# Changing a minibinder against a peptidyl-prolyl cis-trans isomerase

The target is a peptidyl-prolyl cis-trans isomerase from Boreoeutheria.

Target sequence: MVNPTMFNISMDGEPLGSISFKLFADKVPKMAENFHALSIGEKGLGYKGSCFHRIILGFMCQGGDFTCHDGTGGRSICGEKFDDEGFILKHTGPGILSTANAGPNTNGSEFFTCTAKTEWLDGKHMVSGKLKEGMNIVEAMRHFGSRNGKTSKKITTADCGQI

Starting binder sequence: SRRLRRIFRELIELVEEMIEELKERGDEKDKLLIELLEDAVEDVKESDDDDEKKRLFSSARFDVVNFFPDAFSKKRREELFRKIREANRLP

The two are predicted to dock like this:
């Protein structure tokens, strides 16, 4: 059983609020463990201090690149890309936690939280969890995004861990 | 550098060609990608910061590969990646 994860979000260094994710470890066990390990800072690696570098209005908020901070980096807890575990879960609407990748079997650390239904991603990206609490904080983050995803304020995970 | 600027112009042309391909297909599901790519090209054309241009193209590739994996052939995606990698090797 994997405990929910929690992210304390800041905007230009000022607290914005907290969001939490329930992880679907029964469906995507390796991805759930990877996300959890990076959320609690296992091996000194992970999401603490990283930014949501891309917030596309009407689509999603993307983060998890804790090495390059622009979507070109990140890594799994074990250091290497890992395989897709299946696509049973669907991108059904706001609050879905899904994985970013560079094609089949290239999972690392990048993720996105949907702010809309994104059904065309079904079968391409593993749904790994769902927002448990903090949809209002995600909506607040959206105000600092744009049509092309460039953020107007620096949106960071000031702290993260498990509940 | 003069070589980097030429590569940026070639990248703009490649992405604009990709945009036109999407528009000719007229698939409603490509509408968001068209907007993202058009905005990226506009931002590149308005920028005078070479590092910003590199980031903008890398973000465009990310969108194509990660969020719209069926929009373009593997050959097209590899062509884009090769050009971006060439640009990123230059100071």
């Amino acid at each position: 059983m994997v405990n929910p994860t929690m992210f304390n979000i800041s905007m230009d260094g000022e607290p914005l609020g907290s969001i939490s994710f329930k992880l679907f470890a029964d469906k995507v066990p390796k991805m759930a463990e990877n996300f959890h390990a990076l959320s609690i800072g296992e091996k000194g690696l992970g999401y603490k201090g990283s930014c949501f570098h891309r917030i596309i209005l009407g689509f999603m908020c993307q983060g998890g690149d804790f090495t390059c901070h622009d979507g070109t980096g990140g890594r799994s807890i074990c250091g290497e890309k890992f395989d897709d575990e299946g696509f049973i879960l669907k991108h059904t609407g706001p609050g879905i936690l899904s994985t970013a990748n560079a094609g089949p079997n290239t999972n690392g650390s990048e993720f996105f939280t949907c702010t809309a239904k994104t059904e065309w991603l079904d079968g391409k990206h593993m749904v790994s969890g769902k927002l448990k609490e903090g949809m209002n904080i995600v909506e607040a983050m959206r105000h600092f995004g744009s049509r092309n995803g460039k953020t107007s304020k620096k949106i960071t995970t000031a702290d993260c861990g498990q509940i | 550098s003069r070589r980097l600027r030429r590569i940026f112009r070639e990248l703009i042309e490649l992405v604009e060609e990709m945009i036109e391909e999407l528009k000719e297909r007229g698939d409603e599901k490509d509408k968001l990608l068209i907007e993202l790519l058009e905005d990226a090209v506009e931002d590149v054309k308005e920028s005078d910061d070479d590092d910003e241009k590199k980031r903008l193209f890398s973000s465009a590739r990310f969108d194509v590969v990660n969020f719209f994996p069926d929009a373009f052939s593997k050959k097209r995606r590899e062509e884009l990646f090769r050009k971006i990698r060439e640009a990123n090797r230059l100071p």

All the structures and shifts in binding described here are predictions, not laboratory measurements.

Variant 1. L32D is computed to be unfavorable relative to the starting binder, which remains the working design. Leu32, in the binder's second helix, rests against the target's Phe59 and Trp120. The aspartate version has no reliable bound model, but a short, charged side chain is probably a poor partner for these two aromatic rings.

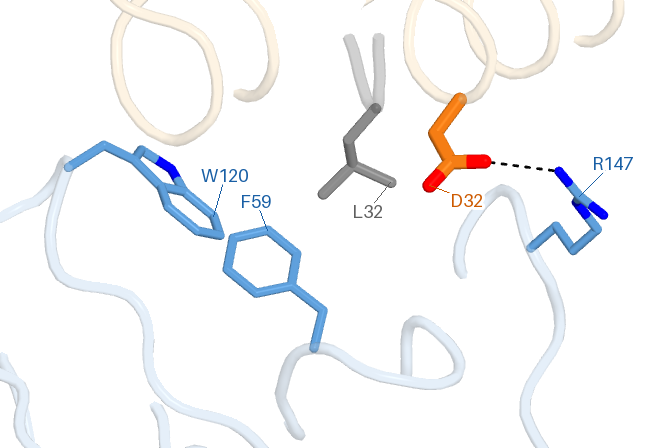
L32D near target Phe59, Trp120 and Arg147, with the old side chain gray, the new one orange and target residues blue. Only one of the repeated predictions is pictured each time, with dashes for its possible hydrogen bonds; some don't hold up in repeat predictions, and the text doesn't count them.

Variant 2. Together, F67R and D70E are computed to be unfavorable, and both are dropped. Binder Phe67, in the third helix, nestles among target Phe59, Met60, Gln62, Phe112 and His125, while binder Asp70, in the following loop, forms a salt bridge with target Lys124. The variant cannot be placed with confidence. Burying a charge in that largely nonpolar pocket seems the likelier problem, though the changes are not separated.

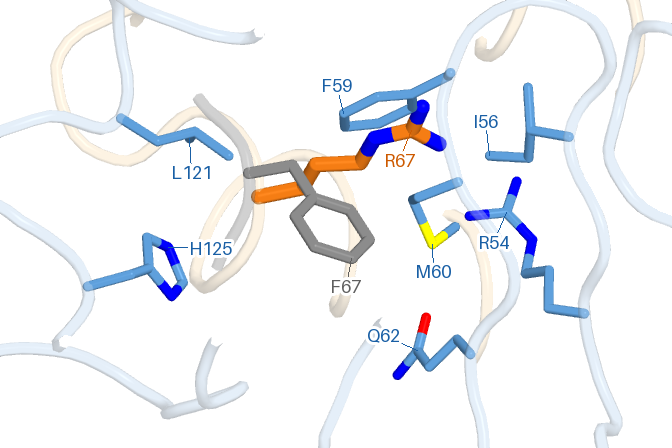
F67R, overlaid on the earlier design's pose, with target Phe59, Met60, Gln62 and His125.

Variant 3. E52A is computed to be neutral, and the working design stands. Glu52, in the binder's third helix, pairs with target Lys150, whereas alanine makes no lasting contact. The salt bridge apparently adds little, as is common when water competes for both charges.

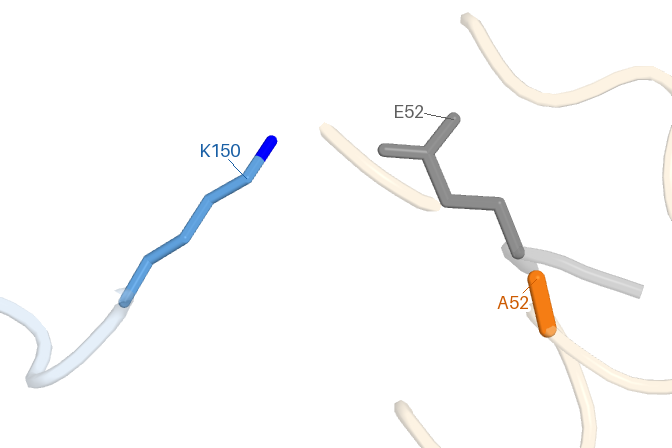
E52A beside target Lys150.

Variant 4. Combining L32Q with V65E gives a result computed to be unfavorable, so neither is kept. Two nonpolar binder contacts are at stake: Leu32 with target Phe59 and Trp120, and third-helix Val65 with target Ala102. The new binding arrangement is uncertain, and either polar replacement could be responsible.

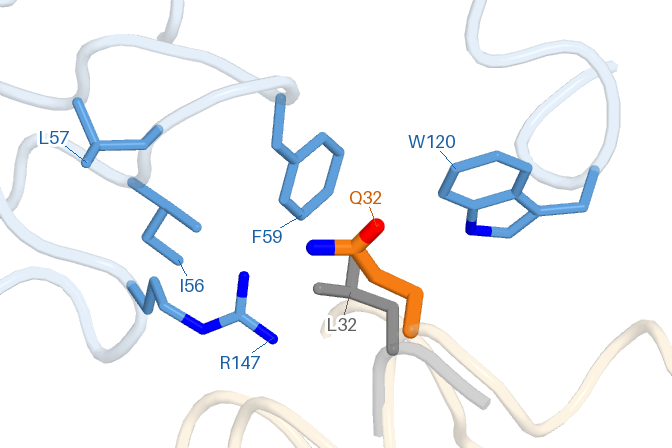
L32Q with target Phe59, Trp120 and nearby residues.

Variant 5. For F67Y, the computed effect is neutral, and the binder keeps Phe67. Tyrosine preserves the pocket contacts and the backbone hydrogen bond to target Trp120, and also touches target Leu121 and hydrogen-bonds to target Gln62. The pocket seems to accept either ring, with the new bond perhaps only repaying the cost of taking a hydroxyl out of water.

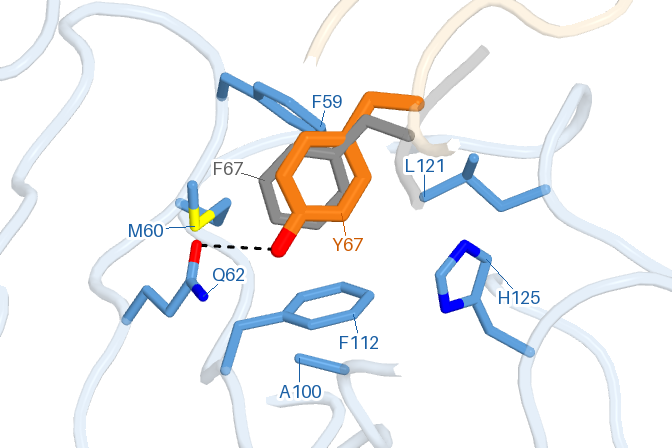
F67Y among target Phe59, Met60, Gln62, Phe112, Leu121 and His125.

Variant 6. F68M is computed to be unfavorable and is set aside. Phe68, in the loop after the binder's third helix, lies against target Trp120. Methionine yields no dependable model of the complex. Since it is also hydrophobic, the result suggests that the ring's flat, rigid shape matters.

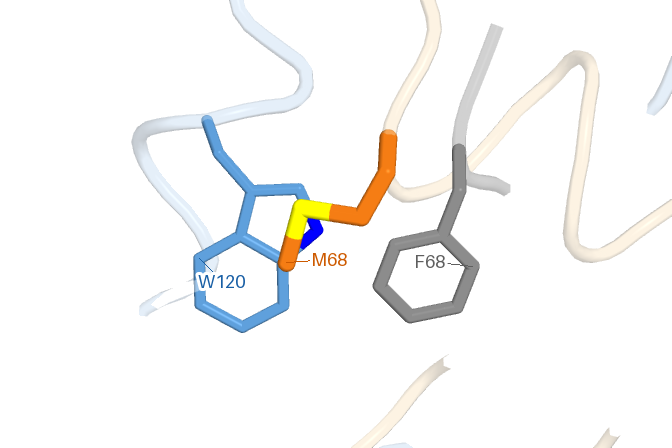
F68M beside target Trp120.

Variant 7. With N66D, predicted binding is about the same, and the working design is unchanged. Asn66, in the binder's third helix, touches target Asn101 and hydrogen-bonds to the backbone of target Asn101 and Ala102. Aspartate retains only the bond from its own backbone to target His125, so the asparagine's side-chain contacts appear dispensable.

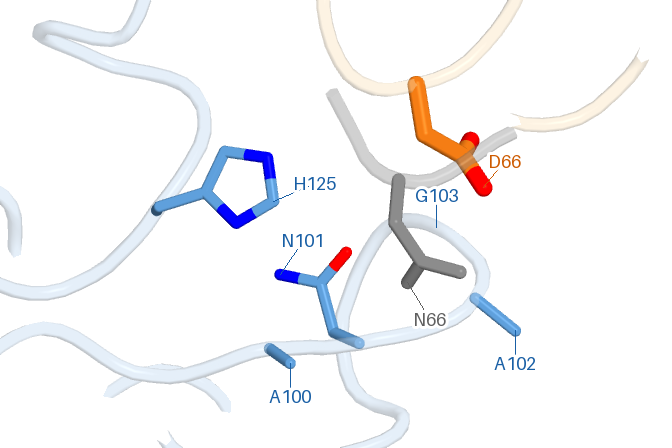
N66D near target Asn101, Ala102 and His125.

Variant 8. The pair L36R and F67M is computed to be unfavorable and goes no further. Leu36, in the binder's second helix, contacts target Ile56 and Asn148, and binder Phe67 fills the pocket. With no trustworthy bound structure, the cause could be a charge beside target Ile56, the loss of the ring, or both.

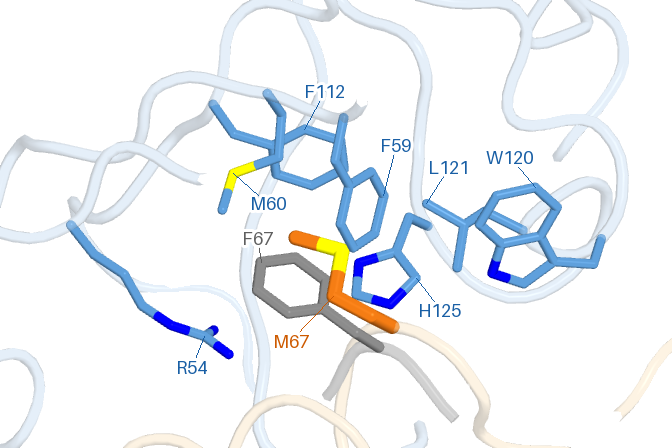
F67M with target Phe59, Met60, Phe112 and His125.

Variant 9. F68T is computed to be unfavorable, leaving Phe68 in the binder. How this variant would sit on the target is unclear. Threonine is small and branched, and probably cannot cover target Trp120 as the phenyl ring does. As with methionine, removing the ring comes at a predicted cost.

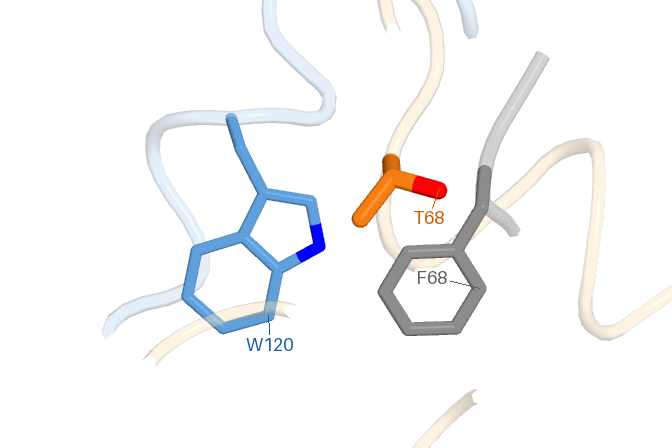
F68T beside target Trp120.

Variant 10. Made together, L36K and R55P are computed to be unfavorable and are discarded. Binder Leu36 leans on target Ile56 and Asn148, while binder Arg55 only grazes target Asp70. No convincing complex emerges. Lysine may spoil a nonpolar contact, but proline may also distort the binder's third helix, so a position with little target contact could still matter.

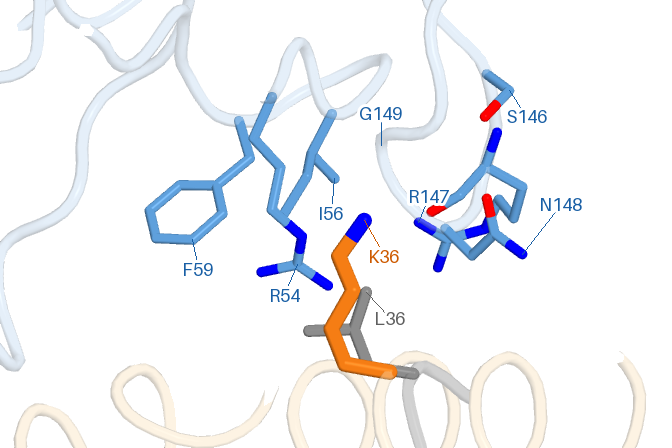
L36K, overlaid on the earlier design's pose, near target Ile56 and Asn148.

Variant 11. F62Y is computed to be favorable and enters the working design. Phe62, in the binder's third helix, rests on target Gln62, Ala100 and Glu110. Tyrosine trades that packing for a hydrogen bond to target Gln62, and binder Phe67 now also reaches target Leu121. A hydroxyl plausibly suits this partly polar patch better than a bare ring.

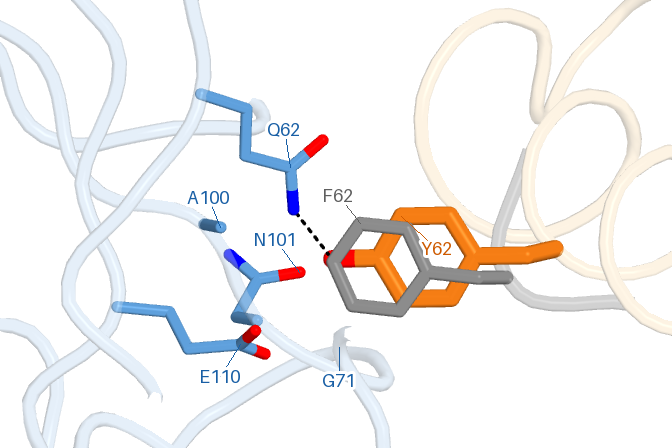
F62Y with target Gln62, Ala100 and Glu110.

Variant 12. The charge reversal E35R is computed to be favorable and is carried forward. Glu35, in the binder's second helix, forms a salt bridge with target Arg147. Arginine still lies against that residue, despite their like charges, and hydrogen-bonds to the backbone of target Leu57 and Arg147. Binder Asp39 loses its contact with target Asn148, and binder Glu52 its bridge to target Lys150. The new backbone bonds may outweigh both the repulsion and these losses.

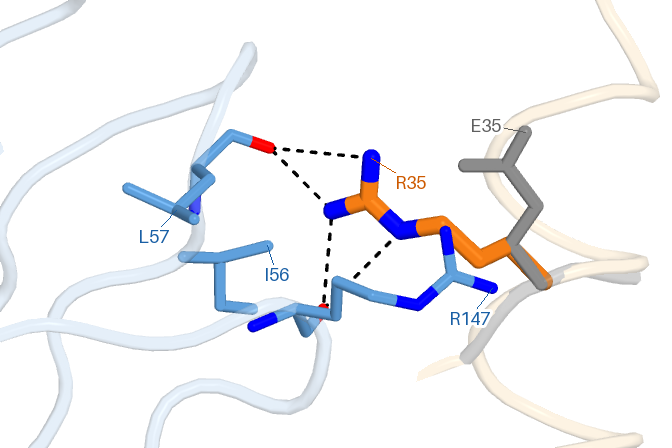
E35R with target Ile56, Leu57 and Arg147.

Variant 13. P69Q comes out neutral in the computation, so Pro69 stays. This binder loop residue touches target Lys124, whereas glutamine hydrogen-bonds to target Asn101. One modest contact seems to substitute for another.

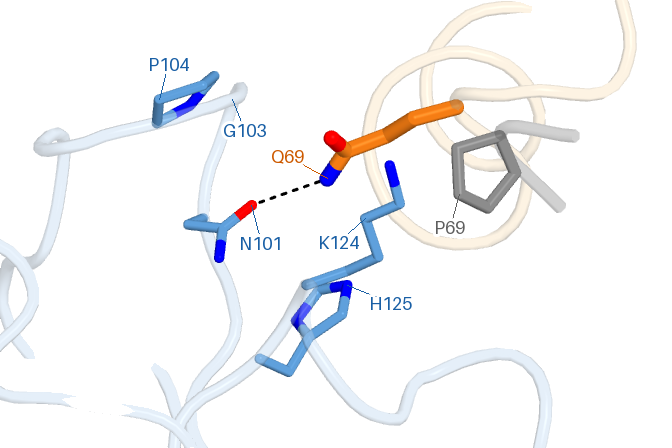
P69Q near target Asn101, Lys124 and His125.

Variant 14. D39E with N66S is computed to be favorable, and both join the working design. By now Asp39, in the binder's second helix, forms a salt bridge with target Arg147; the longer glutamate keeps it and also reaches target Asn148. At binder position 66, asparagine has only its backbone bond to target His125, and serine adds a hydrogen bond to the backbone of target Asn101. Either change, or both, could supply the gain.

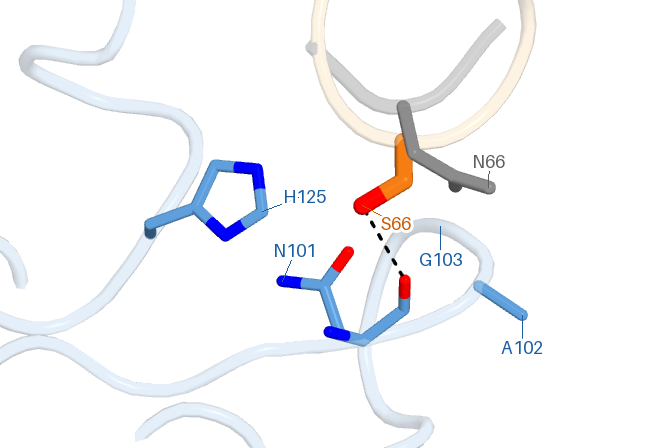
N66S near target Asn101, Ala102 and His125.

Variant 15. R55T plus F67R is computed to be strongly unfavorable, and neither is adopted. Binder Arg55 merely brushes target Asp70, while binder Phe67 contacts target Phe59, Met60, Phe112, Leu121 and His125. The variant's position on the target is unresolved. Arginine in the pocket is again the main suspect, although it has not been tried alone.

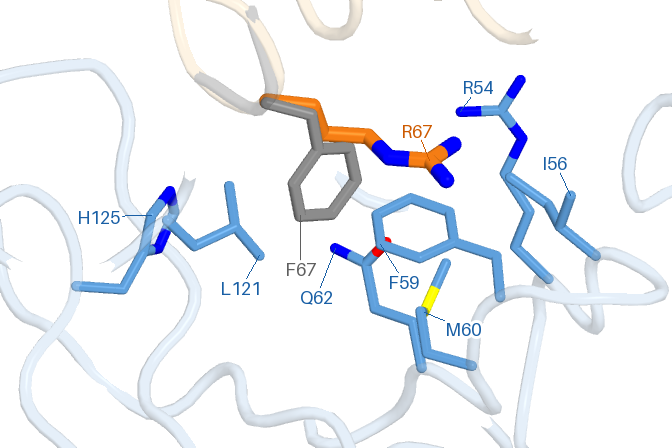
F67R, overlaid on the earlier design's pose, with target Phe59, Met60, Leu121 and His125.

Variant 16. For L32N, the computed effect is strongly unfavorable, so the binder retains Leu32. Where leucine presses on target Phe59 and Trp120, asparagine only skims the tryptophan. Binder Arg35 also loses its bond to the backbone of target Leu57, although binder Glu39 gains one to the backbone of target Asn148. Since uncharged asparagine fares poorly, as aspartate does, lost hydrophobic packing is the likely common cause.

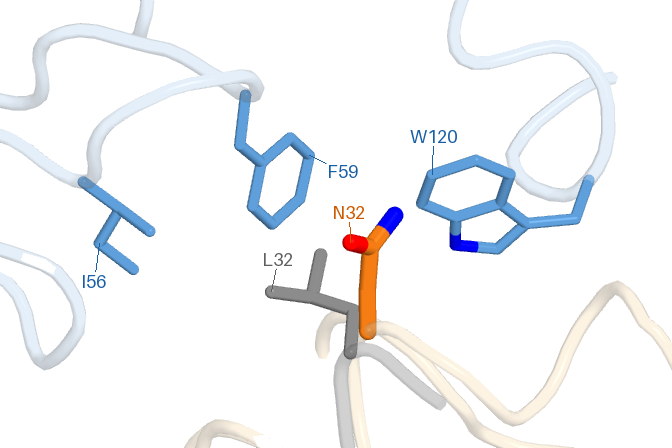
L32N with target Ile56, Phe59 and Trp120.

Variant 17. F68Y is computed to be neutral and is not taken up. Tyrosine lies against target Trp120 just as phenylalanine does. Set beside the methionine and threonine results, this suggests that binder position 68 needs an aromatic ring and is indifferent to the hydroxyl.

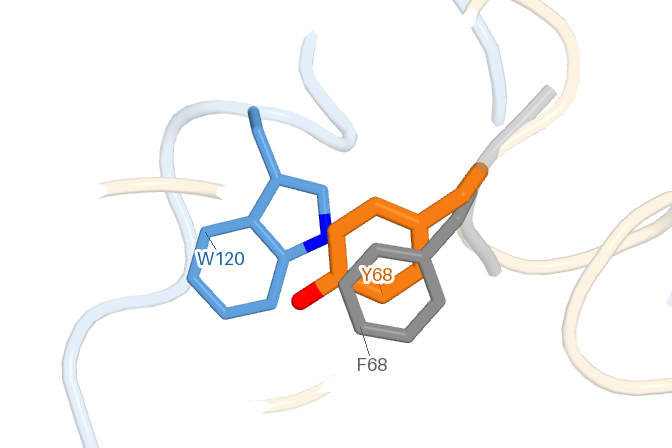
F68Y beside target Trp120.

Variant 18. D43H is computed to be favorable and becomes part of the working design. At this position in the binder's second helix, aspartate and histidine both hydrogen-bond to target Asn148, so the contacts do not explain the gain.

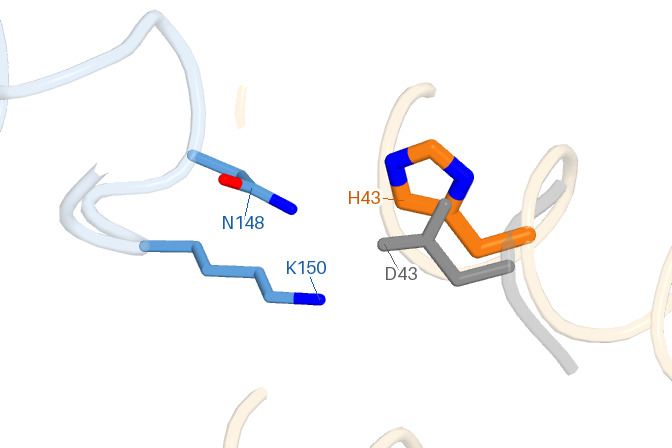
D43H near target Asn148 and Lys150.

The best design overall carries E35R, D39E, D43H, F62Y and N66S. It is computed to be far more favorable than the starting binder, and its interface is modelled with confidence.

Final binder sequence: SRRLRRIFRELIELVEEMIEELKERGDEKDKLLIRLLEEAVEHVKESDDDDEKKRLFSSARYDVVSFFPDAFSKKRREELFRKIREANRLP

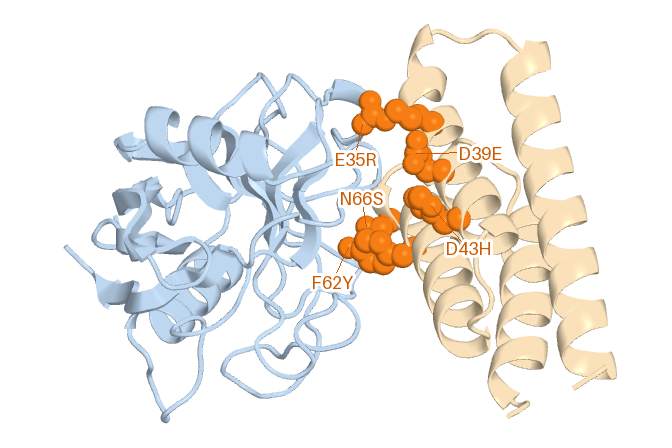
The whole final complex, with the target pale blue, the binder pale orange and the side chains that differ from the start as orange spheres.

The predictions favor a binder built around three hydrophobic positions. Position 32 suits leucine, packed against target Phe59 and Trp120. Position 68 needs an aromatic ring on target Trp120. Position 67 takes phenylalanine or tyrosine in the pocket lined by target Phe59, Met60, Phe112, Leu121 and His125. Binder Leu36 and Val65 also seem worth keeping, though they were changed only in pairs.

Around this core, the predictions favor hydrogen-bonding side chains: binder Tyr62 toward target Gln62, Arg35 toward the backbone of target Leu57 and Arg147, and His43 toward target Asn148. Binder Glu39 and Ser66 are favored as a pair, reaching target Arg147 and Asn101 respectively. Binder positions 52 and 69 tolerate the replacements tried. Binder Ser59 and Asp63 both engage target Arg54, but their importance is untested.

The predictions argue against polar residues at binder position 32 and nonaromatic ones at 68. On the weaker evidence of paired changes, they also discourage losing the ring at 67 or placing a positive charge at 36.